Designing a minibinder against an Acidobacteriota cupin domain-containing protein

Target sequence: MISAYRIEKWEAKQSPDAAVLKKILEKDGFMTFQWSDQPGAVYPPHSHGEDQSHCIVSGKLELDVEGYGRFVLEAGDRDFMPAGTVHAARVLGDEPVVYLIGRKAQNSH

Starting binder, 71 residues: SFRATVRGEPATVELRADDEGTLYIKVRRGNKVIARGFTDLPVDDAFEAPDIKMVGPSEEEKARIRSVRLN

The two are predicted to dock like this:
């Protein structure tokens, strides 16, 4: 369970590939969804019913997180977003953003 | 394909599944692809992650989509 919004910056010199990032997210208990958005894409304020992570493969994603501020995630960076956190997102720059969306397993049985 | 609300705006969503169970998603506005992705998640979970809200029918259409196979 994620109790507060936080970001883990990528510290290695080499950019990771999607397979490495997927494994990192899975070790943290996320099921993953790879997604991409074109330049200029904007997600208005919204929230999700479960804990999520945004993990950047390439490009830049800006997140405006209510109560925490505005952050730019780049290749290898990932956040940890508590369920119910209101946030907006947009693609920065002229390149598509490619990222993994991690979400905790649903209790759907 | 079906109509949906993506990023608060109308769009068309196209789905394809491969024989490994991977779901591929493409979002178009007109002729322009504005987003795409893929996942091993069940179809209901797949729409929640990228905030896709299906417009129109219905649990029947969702059931048809869940039954999609590559051949």
């Amino acid at each position: 369970m994620i109790s507060a919004y936080r970001i883990e910056k990528w510290e290695a010199k080499q950019s990771p590939d999607a397979a490495v990032l997927k494994k990192i997210l899975e070790k943290d208990g996320f099921m993953t969804f790879q997604w991409s958005d074109q330049p200029g894409a904007v997600y208005p304020p919204h929230s999700h019913g479960e804990d999520q992570s945004h993990c950047i493969v390439s490009g830049k994603l800006e997140l405006d997180v209510e109560g925490y501020g505005r952050f730019v995630l780049e290749a290898g960076d990932r956040d940890f977003m508590p369920a119910g956190t209101v946030h907006a997102a947009r693609v920065l720059g002229d390149e598509p953003v490619v990222y993994l969306i991690g979400r905790k397993a649903q209790n759907s049985h | 394909s079906f109509r949906a609300t993506v990023r608060g705006e109308p769009a068309t969503v196209e789905l394809r599944a491969d024989d490994e169970g991977t779901l591929y998603i493409k979002v178009r506005r007109g002729n322009k692809v504005i987003a795409r992705g893929f996942t091993d998640l069940p179809v209901d979970d797949a729409f929640e992650a990228p905030d896709i809200k299906m417009v129109g029918p219905s649990e029947e259409e969702k059931a048809r989509i869940r039954s999609v196979r590559l051949n």

The site centers on a target strand running from Met31 to Asp37. The binder's fourth strand pairs with it through backbone hydrogen bonds, while side chains from the binder's strands and first helix cover target Phe33 and Trp35. Nearby, a binder loop meets target Ala41, Val42 and Tyr43, and the helix reaches target Arg103.

All structures and binding outcomes here are predicted by computation, not measured. Each variant is built on and compared with the template, the best design so far. Substitutions are always in the binder.

Q: Binder Ala46 grazes target Phe33, and binder Glu48 lies near the like-charged target Glu50. What do Ala46Leu and Glu48Lys do in this helix?

A: The variant ranks lower. Leucine rests against target Phe33, while lysine only brushes target Glu50 and Arg103. A positive charge near that arginine may be unwelcome, but neither substitution is tested alone.

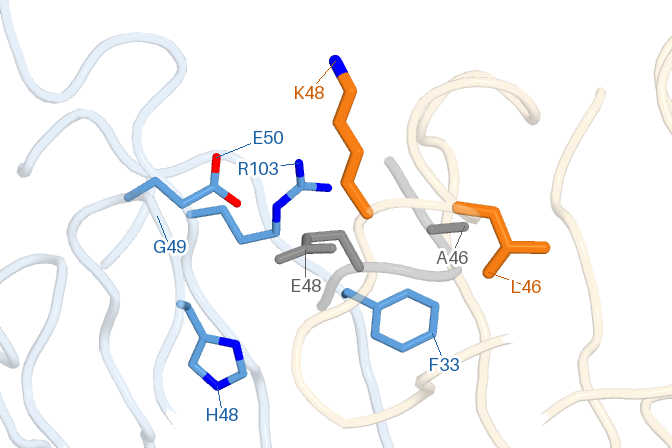
Glu48Lys and Ala46Leu near target Phe33, Glu50 and Arg103, with old side chains gray, new ones orange and target residues blue. The close-ups each come from a single predicted structure, whose polar contacts are dashed; the text counts only contacts that most of the models share.

Q: Binder Ala35 lies against target Trp35, and binder Asp45 forms a salt bridge with target Arg103. How do Ala35His and Asp45Tyr fare?

A: Predicted binding is greatly reduced, and the binder cannot be placed reliably. Histidine may be too large for the space beside the tryptophan.

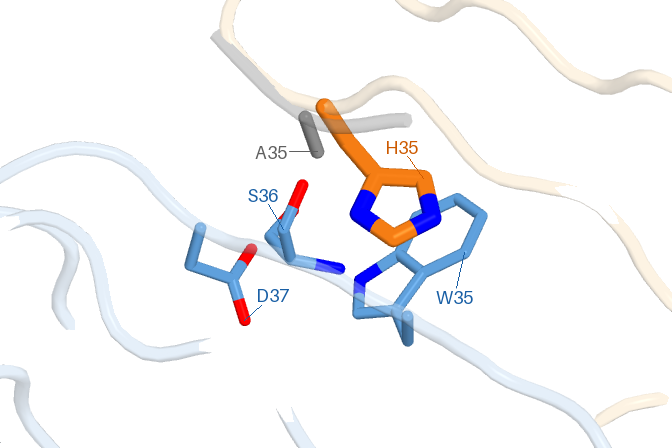
Ala35His overlaid on the template's pose, beside target Trp35, Ser36 and Asp37.

Q: In the binder's loop, Arg7 forms a salt bridge with target Asp37 and touches target Ala41, Val42 and Tyr43. Binder Asp44 has no lasting contact. What about Arg7Gln with Asp44Glu?

A: Predicted binding is improved, and both substitutions enter the template. Glutamine keeps the loop contacts and hydrogen-bonds to target Asp37, while binder Glu44 still has no steady partner. A shorter, neutral side chain may fit position 7 better, though the two effects are not separated.

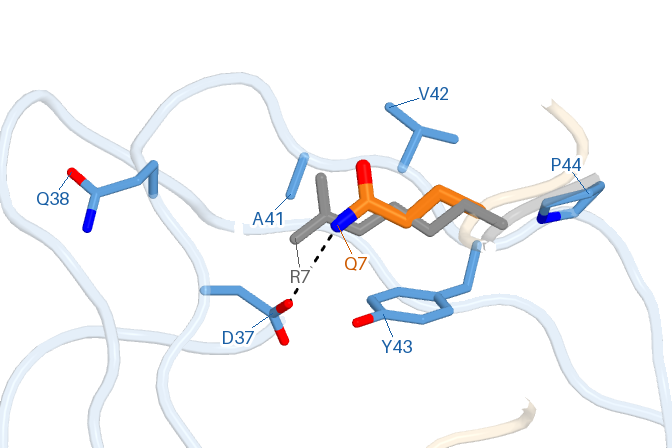
Arg7Gln among target Asp37, Ala41, Val42 and Tyr43.

Q: Binder Gln7 now bonds to target Asp37, and binder Arg36 pairs with the backbone of target Ser36. What follows from Gln7Leu and Arg36Lys?

A: The pair is computed to be unfavorable. Lysine preserves the strand pairing, but leucine touches only target Ala41 and Tyr43. Its inability to form side-chain hydrogen bonds may matter.

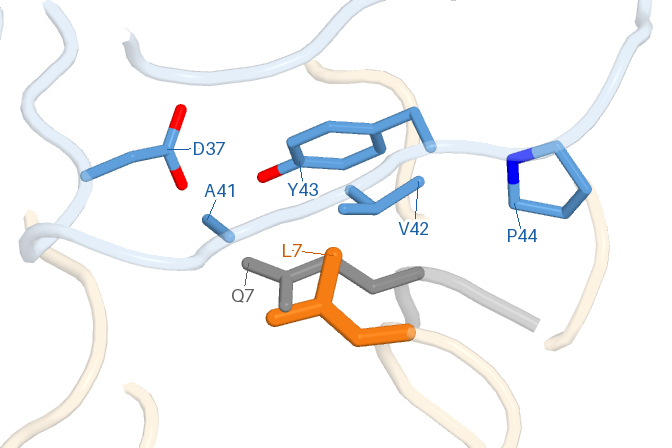
Gln7Leu beside target Asp37, Ala41 and Tyr43.

Q: Binder Gly8 skims target Pro44, while binder Phe38 both pairs with and leans on target Gln34. How do Gly8Tyr and Phe38Asn compare?

A: This variant ranks lower. Tyrosine settles against the proline, and asparagine keeps the backbone bond but loses the side-chain packing. That loss may outweigh the new loop contact.

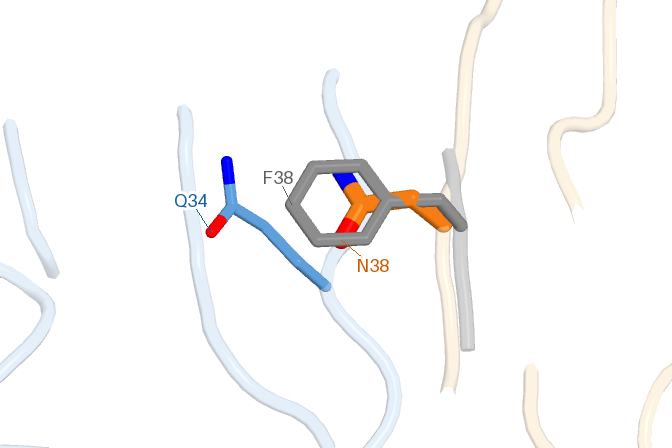
Phe38Asn beside target Gln34.

Q: Binder Gly37 lightly meets target Phe33, Gln34 and Trp35, and binder Ala49 touches target Phe33 and Ile101. What happens with Gly37Phe and Ala49Tyr?

A: They are predicted to impair binding severely, and no dependable complex emerges. Aromatic rings in place of such small residues probably crowd the center of the interface.

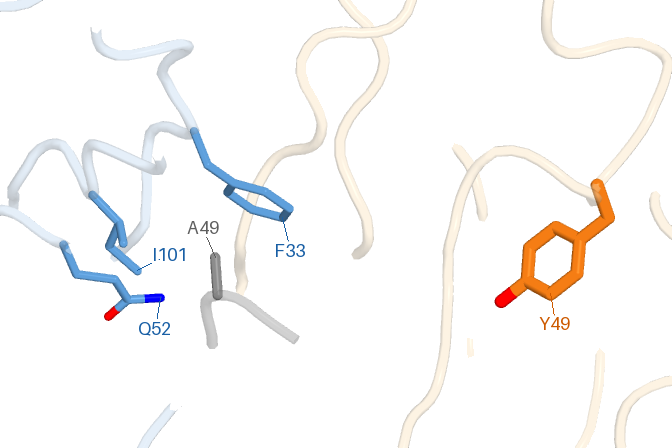
Ala49Tyr overlaid on the template's pose, near target Phe33, Gln52 and Ile101.

Q: Binder Arg36 and Phe38 pair with target Ser36 and Gln34, respectively. What is the effect of Arg36Leu and Phe38Ile?

A: The variant ranks far lower, with its position on the target uncertain. Both residues could in principle keep the backbone bonds, so the cause is unclear, though losing the phenylalanine ring may contribute.

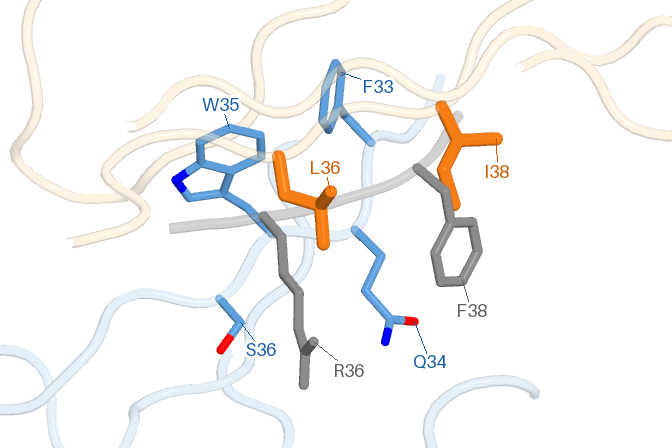
Arg36Leu and Phe38Ile overlaid on the template's pose, along target Phe33 to Ser36.

Q: With binder Gln7 bonded to target Asp37 and binder Phe38 against target Gln34, what do Gln7Ser and Phe38Leu bring?

A: Predicted binding is sharply reduced. Leucine retains the contacts with target Gln34, but serine trades glutamine's contacts for a hydrogen bond to the backbone of target Val42. Serine may be too short to span this loop, and contacts gained by binder Asp51 and Ile52 do not compensate.

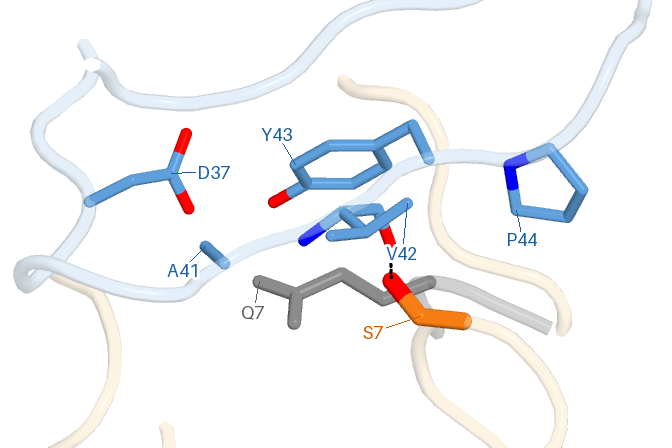
Gln7Ser near target Asp37, Val42 and Tyr43.

Q: Binder Gln7 reaches target Asp37, whereas binder Arg29, in the third strand, has no steady partner. How about Gln7Asp and Arg29Leu?

A: The combination is computed to be very unfavorable and yields no trustworthy placement. Repulsion between the new aspartate and target Asp37 is a plausible cause.

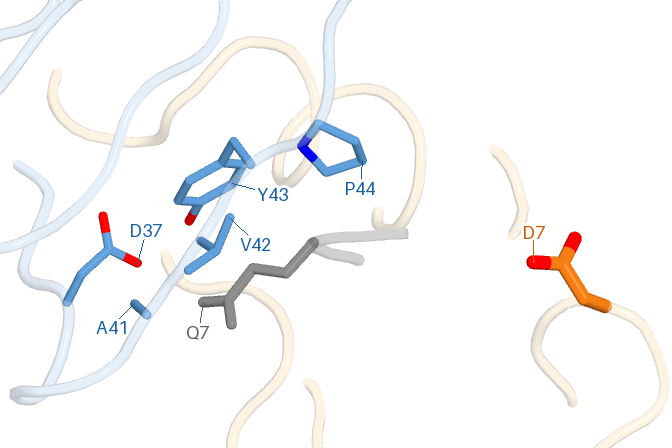
Gln7Asp overlaid on the template's pose, near target Asp37, Ala41 and Tyr43.

Q: Binder Arg36 pairs with target Ser36, and binder Pro50, in the helix, covers target Phe33 and Trp35. What do Arg36Ser and Pro50Ala do?

A: The variant ranks far higher and becomes the template. Both positions keep their contacts, while binder Ile52 gains target Trp35 and binder Ala49 leaves target Ile101. Removing proline's rigid ring may let the helix settle over the aromatics, but serine could share the credit.

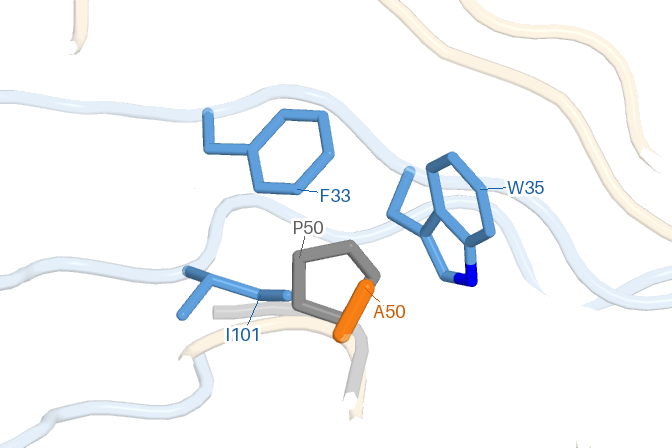
Pro50Ala beside target Phe33, Trp35 and Ile101.

Q: Binder Ile34 pairs with the backbone of target Gln38, and binder Asp45 bridges to target Arg103. How do Ile34His and Asp45Arg fare?

A: Predicted binding is greatly reduced. Histidine keeps the pairing, while arginine turns to target Glu50, Lys104 and Gln106. Binder Gln7 loses its hold on target Asp37, Ala41 and Val42, suggesting that the binder shifts as a whole.

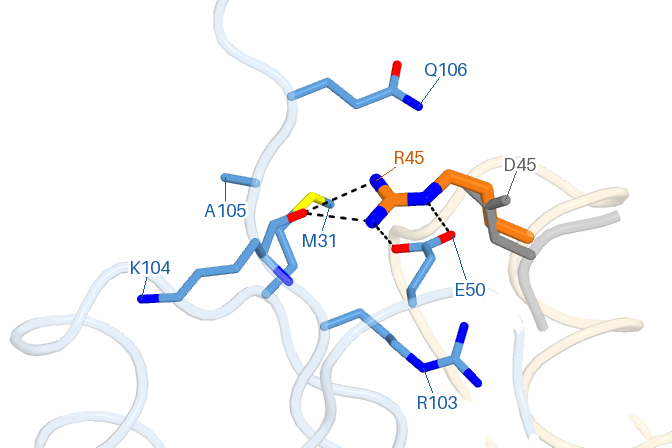
Asp45Arg among target Glu50, Arg103, Lys104 and Gln106.

Q: Binder Gly37 skims the target strand, and binder Ala49 touches target Phe33 while its backbone bonds to target Gln52. What comes of Gly37Glu and Ala49Glu?

A: This variant ranks far lower and has no reliable docked arrangement. Glutamate at position 37 may force both bulk and charge against the target's aromatic patch.

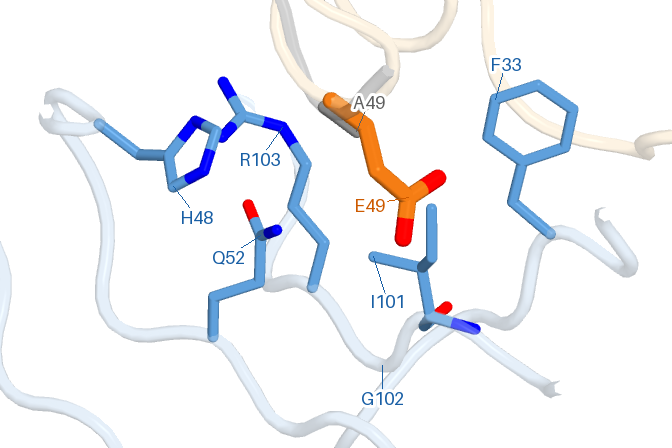
Ala49Glu overlaid on the template's pose, near target Phe33, Gln52 and Arg103.

Q: Binder Ser36 pairs with target Ser36, and binder Ala49 meets target Phe33 and Gln52. What about Ser36Glu with Ala49Pro?

A: They are predicted to impair binding. Strand pairing survives and proline reaches target Ile101, but the bond to target Gln52 disappears and binder Ala46 leaves target Phe33. Proline may distort the helix.

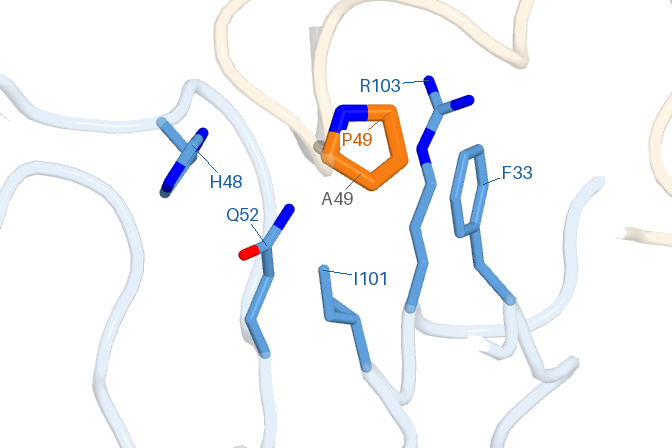
Ala49Pro beside target Phe33, Gln52 and Ile101.

Q: Starting from those same contacts, how do Ser36Gln and Ala49Glu compare?

A: Predicted binding is reduced. Strand pairing holds, and glutamate gains a salt bridge with target Arg103 and bonds to target Gln52. However, binder Glu48 loses its hydrogen bonds to target His48 and Gly49, which may cost more. Since Ala49Glu can dock here, Gly37Glu is the likelier cause of the earlier loss of placement.

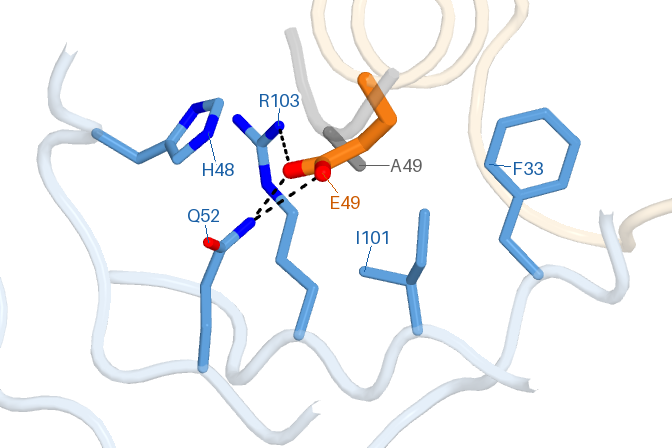
Ala49Glu among target Phe33, His48, Gln52 and Arg103.

Q: Binder Ser36 pairs with the target strand, and binder Asp45 bridges to target Arg103. What happens with Ser36Phe and Asp45Tyr?

A: Predicted binding is essentially unchanged. Phenylalanine adds contact with target Ser36, tyrosine meets target Gln106, and binder Leu41 reaches target Arg103, perhaps offsetting the lost salt bridge. Tolerance of Asp45Tyr here casts suspicion on its earlier partner, Ala35His.

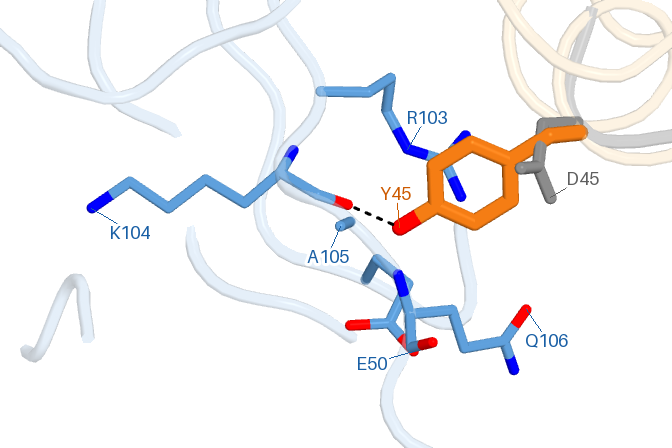
Asp45Tyr near target Glu50, Arg103 and Gln106.

Q: Binder Gln7 engages target Asp37 and the adjoining loop, while binder Asp40 grazes target Met31 and Thr32. What do Gln7Val and Asp40Tyr do?

A: They are computed to be strongly unfavorable. Valine touches target Tyr43 and His46, tyrosine finds no lasting partner, and binder Glu48 loses target His48 and Gly49. A short, nonpolar residue at position 7 may let the binder slip.

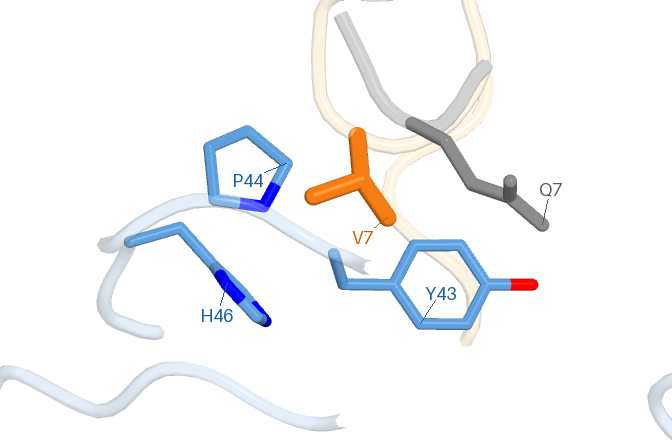
Gln7Val near target Tyr43, Pro44 and His46, with the old binder overlaid on the new pose.

Q: Binder Ile25, in the third strand, covers target Phe33 and Trp35, and binder Asp40 brushes target Met31 and Thr32. How do Ile25Phe and Asp40His fare?

A: The variant ranks about level, so the template stays. Phenylalanine covers the same aromatics, suggesting room for a larger hydrophobic group, while histidine makes no steady contact. Binder Gln7 exchanges target Asp37 for His46 as its hydrogen-bond partner.

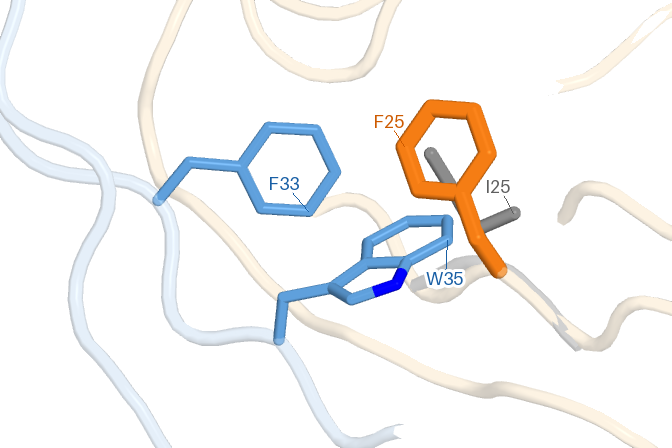
Ile25Phe beside target Phe33 and Trp35.

Q: Binder Ala35 rests on target Trp35, and binder Thr39 bonds to the backbone of target Thr32 and touches target Phe33. What follows from Ala35His and Thr39Phe?

A: Predicted binding is greatly reduced, and the complex is uncertain. Crowding by histidine is again plausible, and phenylalanine lacks threonine's hydrogen-bonding hydroxyl.

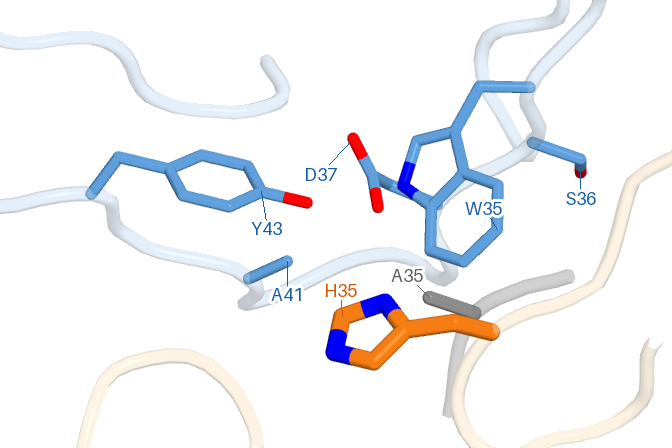
Ala35His near target Trp35, Asp37 and Tyr43.

Q: Binder Asp45 and Glu48 both form salt bridges with target Arg103, and the glutamate also bonds to target His48 and Gly49. What about Asp45Leu and Glu48Phe?

A: The variant ranks lower. Leucine's backbone bonds to target Arg103, but phenylalanine only brushes that residue and target His48. Removing both acids probably leaves this polar patch poorly matched.

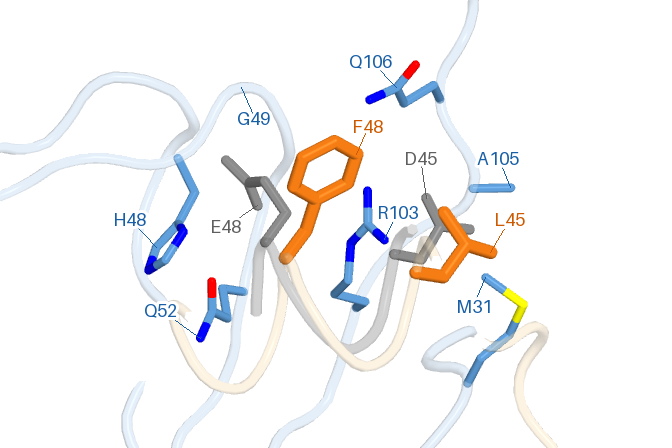
Glu48Phe and Asp45Leu near target His48, Gly49 and Arg103.

The best design overall carries Arg7Gln, Arg36Ser, Asp44Glu and Pro50Ala. It ranks far higher than the start, and its interface is predicted with confidence.

Final sequence: SFRATVQGEPATVELRADDEGTLYIKVRRGNKVIASGFTDLPVEDAFEAADIKMVGPSEEEKARIRSVRLN

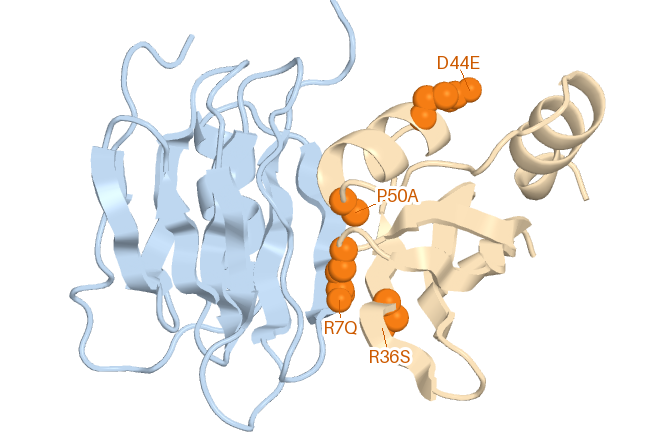
The whole final complex, with the target pale blue, the binder pale orange and side chains that differ from the start as orange spheres.

The predictions favor a binder that pairs with the target strand through binder positions 34, 36 and 38, with phenylalanine at 38 and a hydrogen-bonding threonine at 39. They also favor hydrophobic cover for target Phe33 and Trp35, supplied by binder Ile25, Val27, Leu41 and Ile52 and by alanines at 35, 46, 49 and 50. The largest predicted gain comes from serine at 36 together with alanine at 50.

At the edges, the predictions favor neutral, polar glutamine at binder position 7 and acidic side chains facing target Arg103, although binder Asp45 appears replaceable in one pairing. They argue against bulk at binder positions 35, 37 and 49, proline at 49, short or nonpolar residues at 7, and positive charge at 45 or 48. Because the substitutions come in pairs, each single-position preference remains an inference.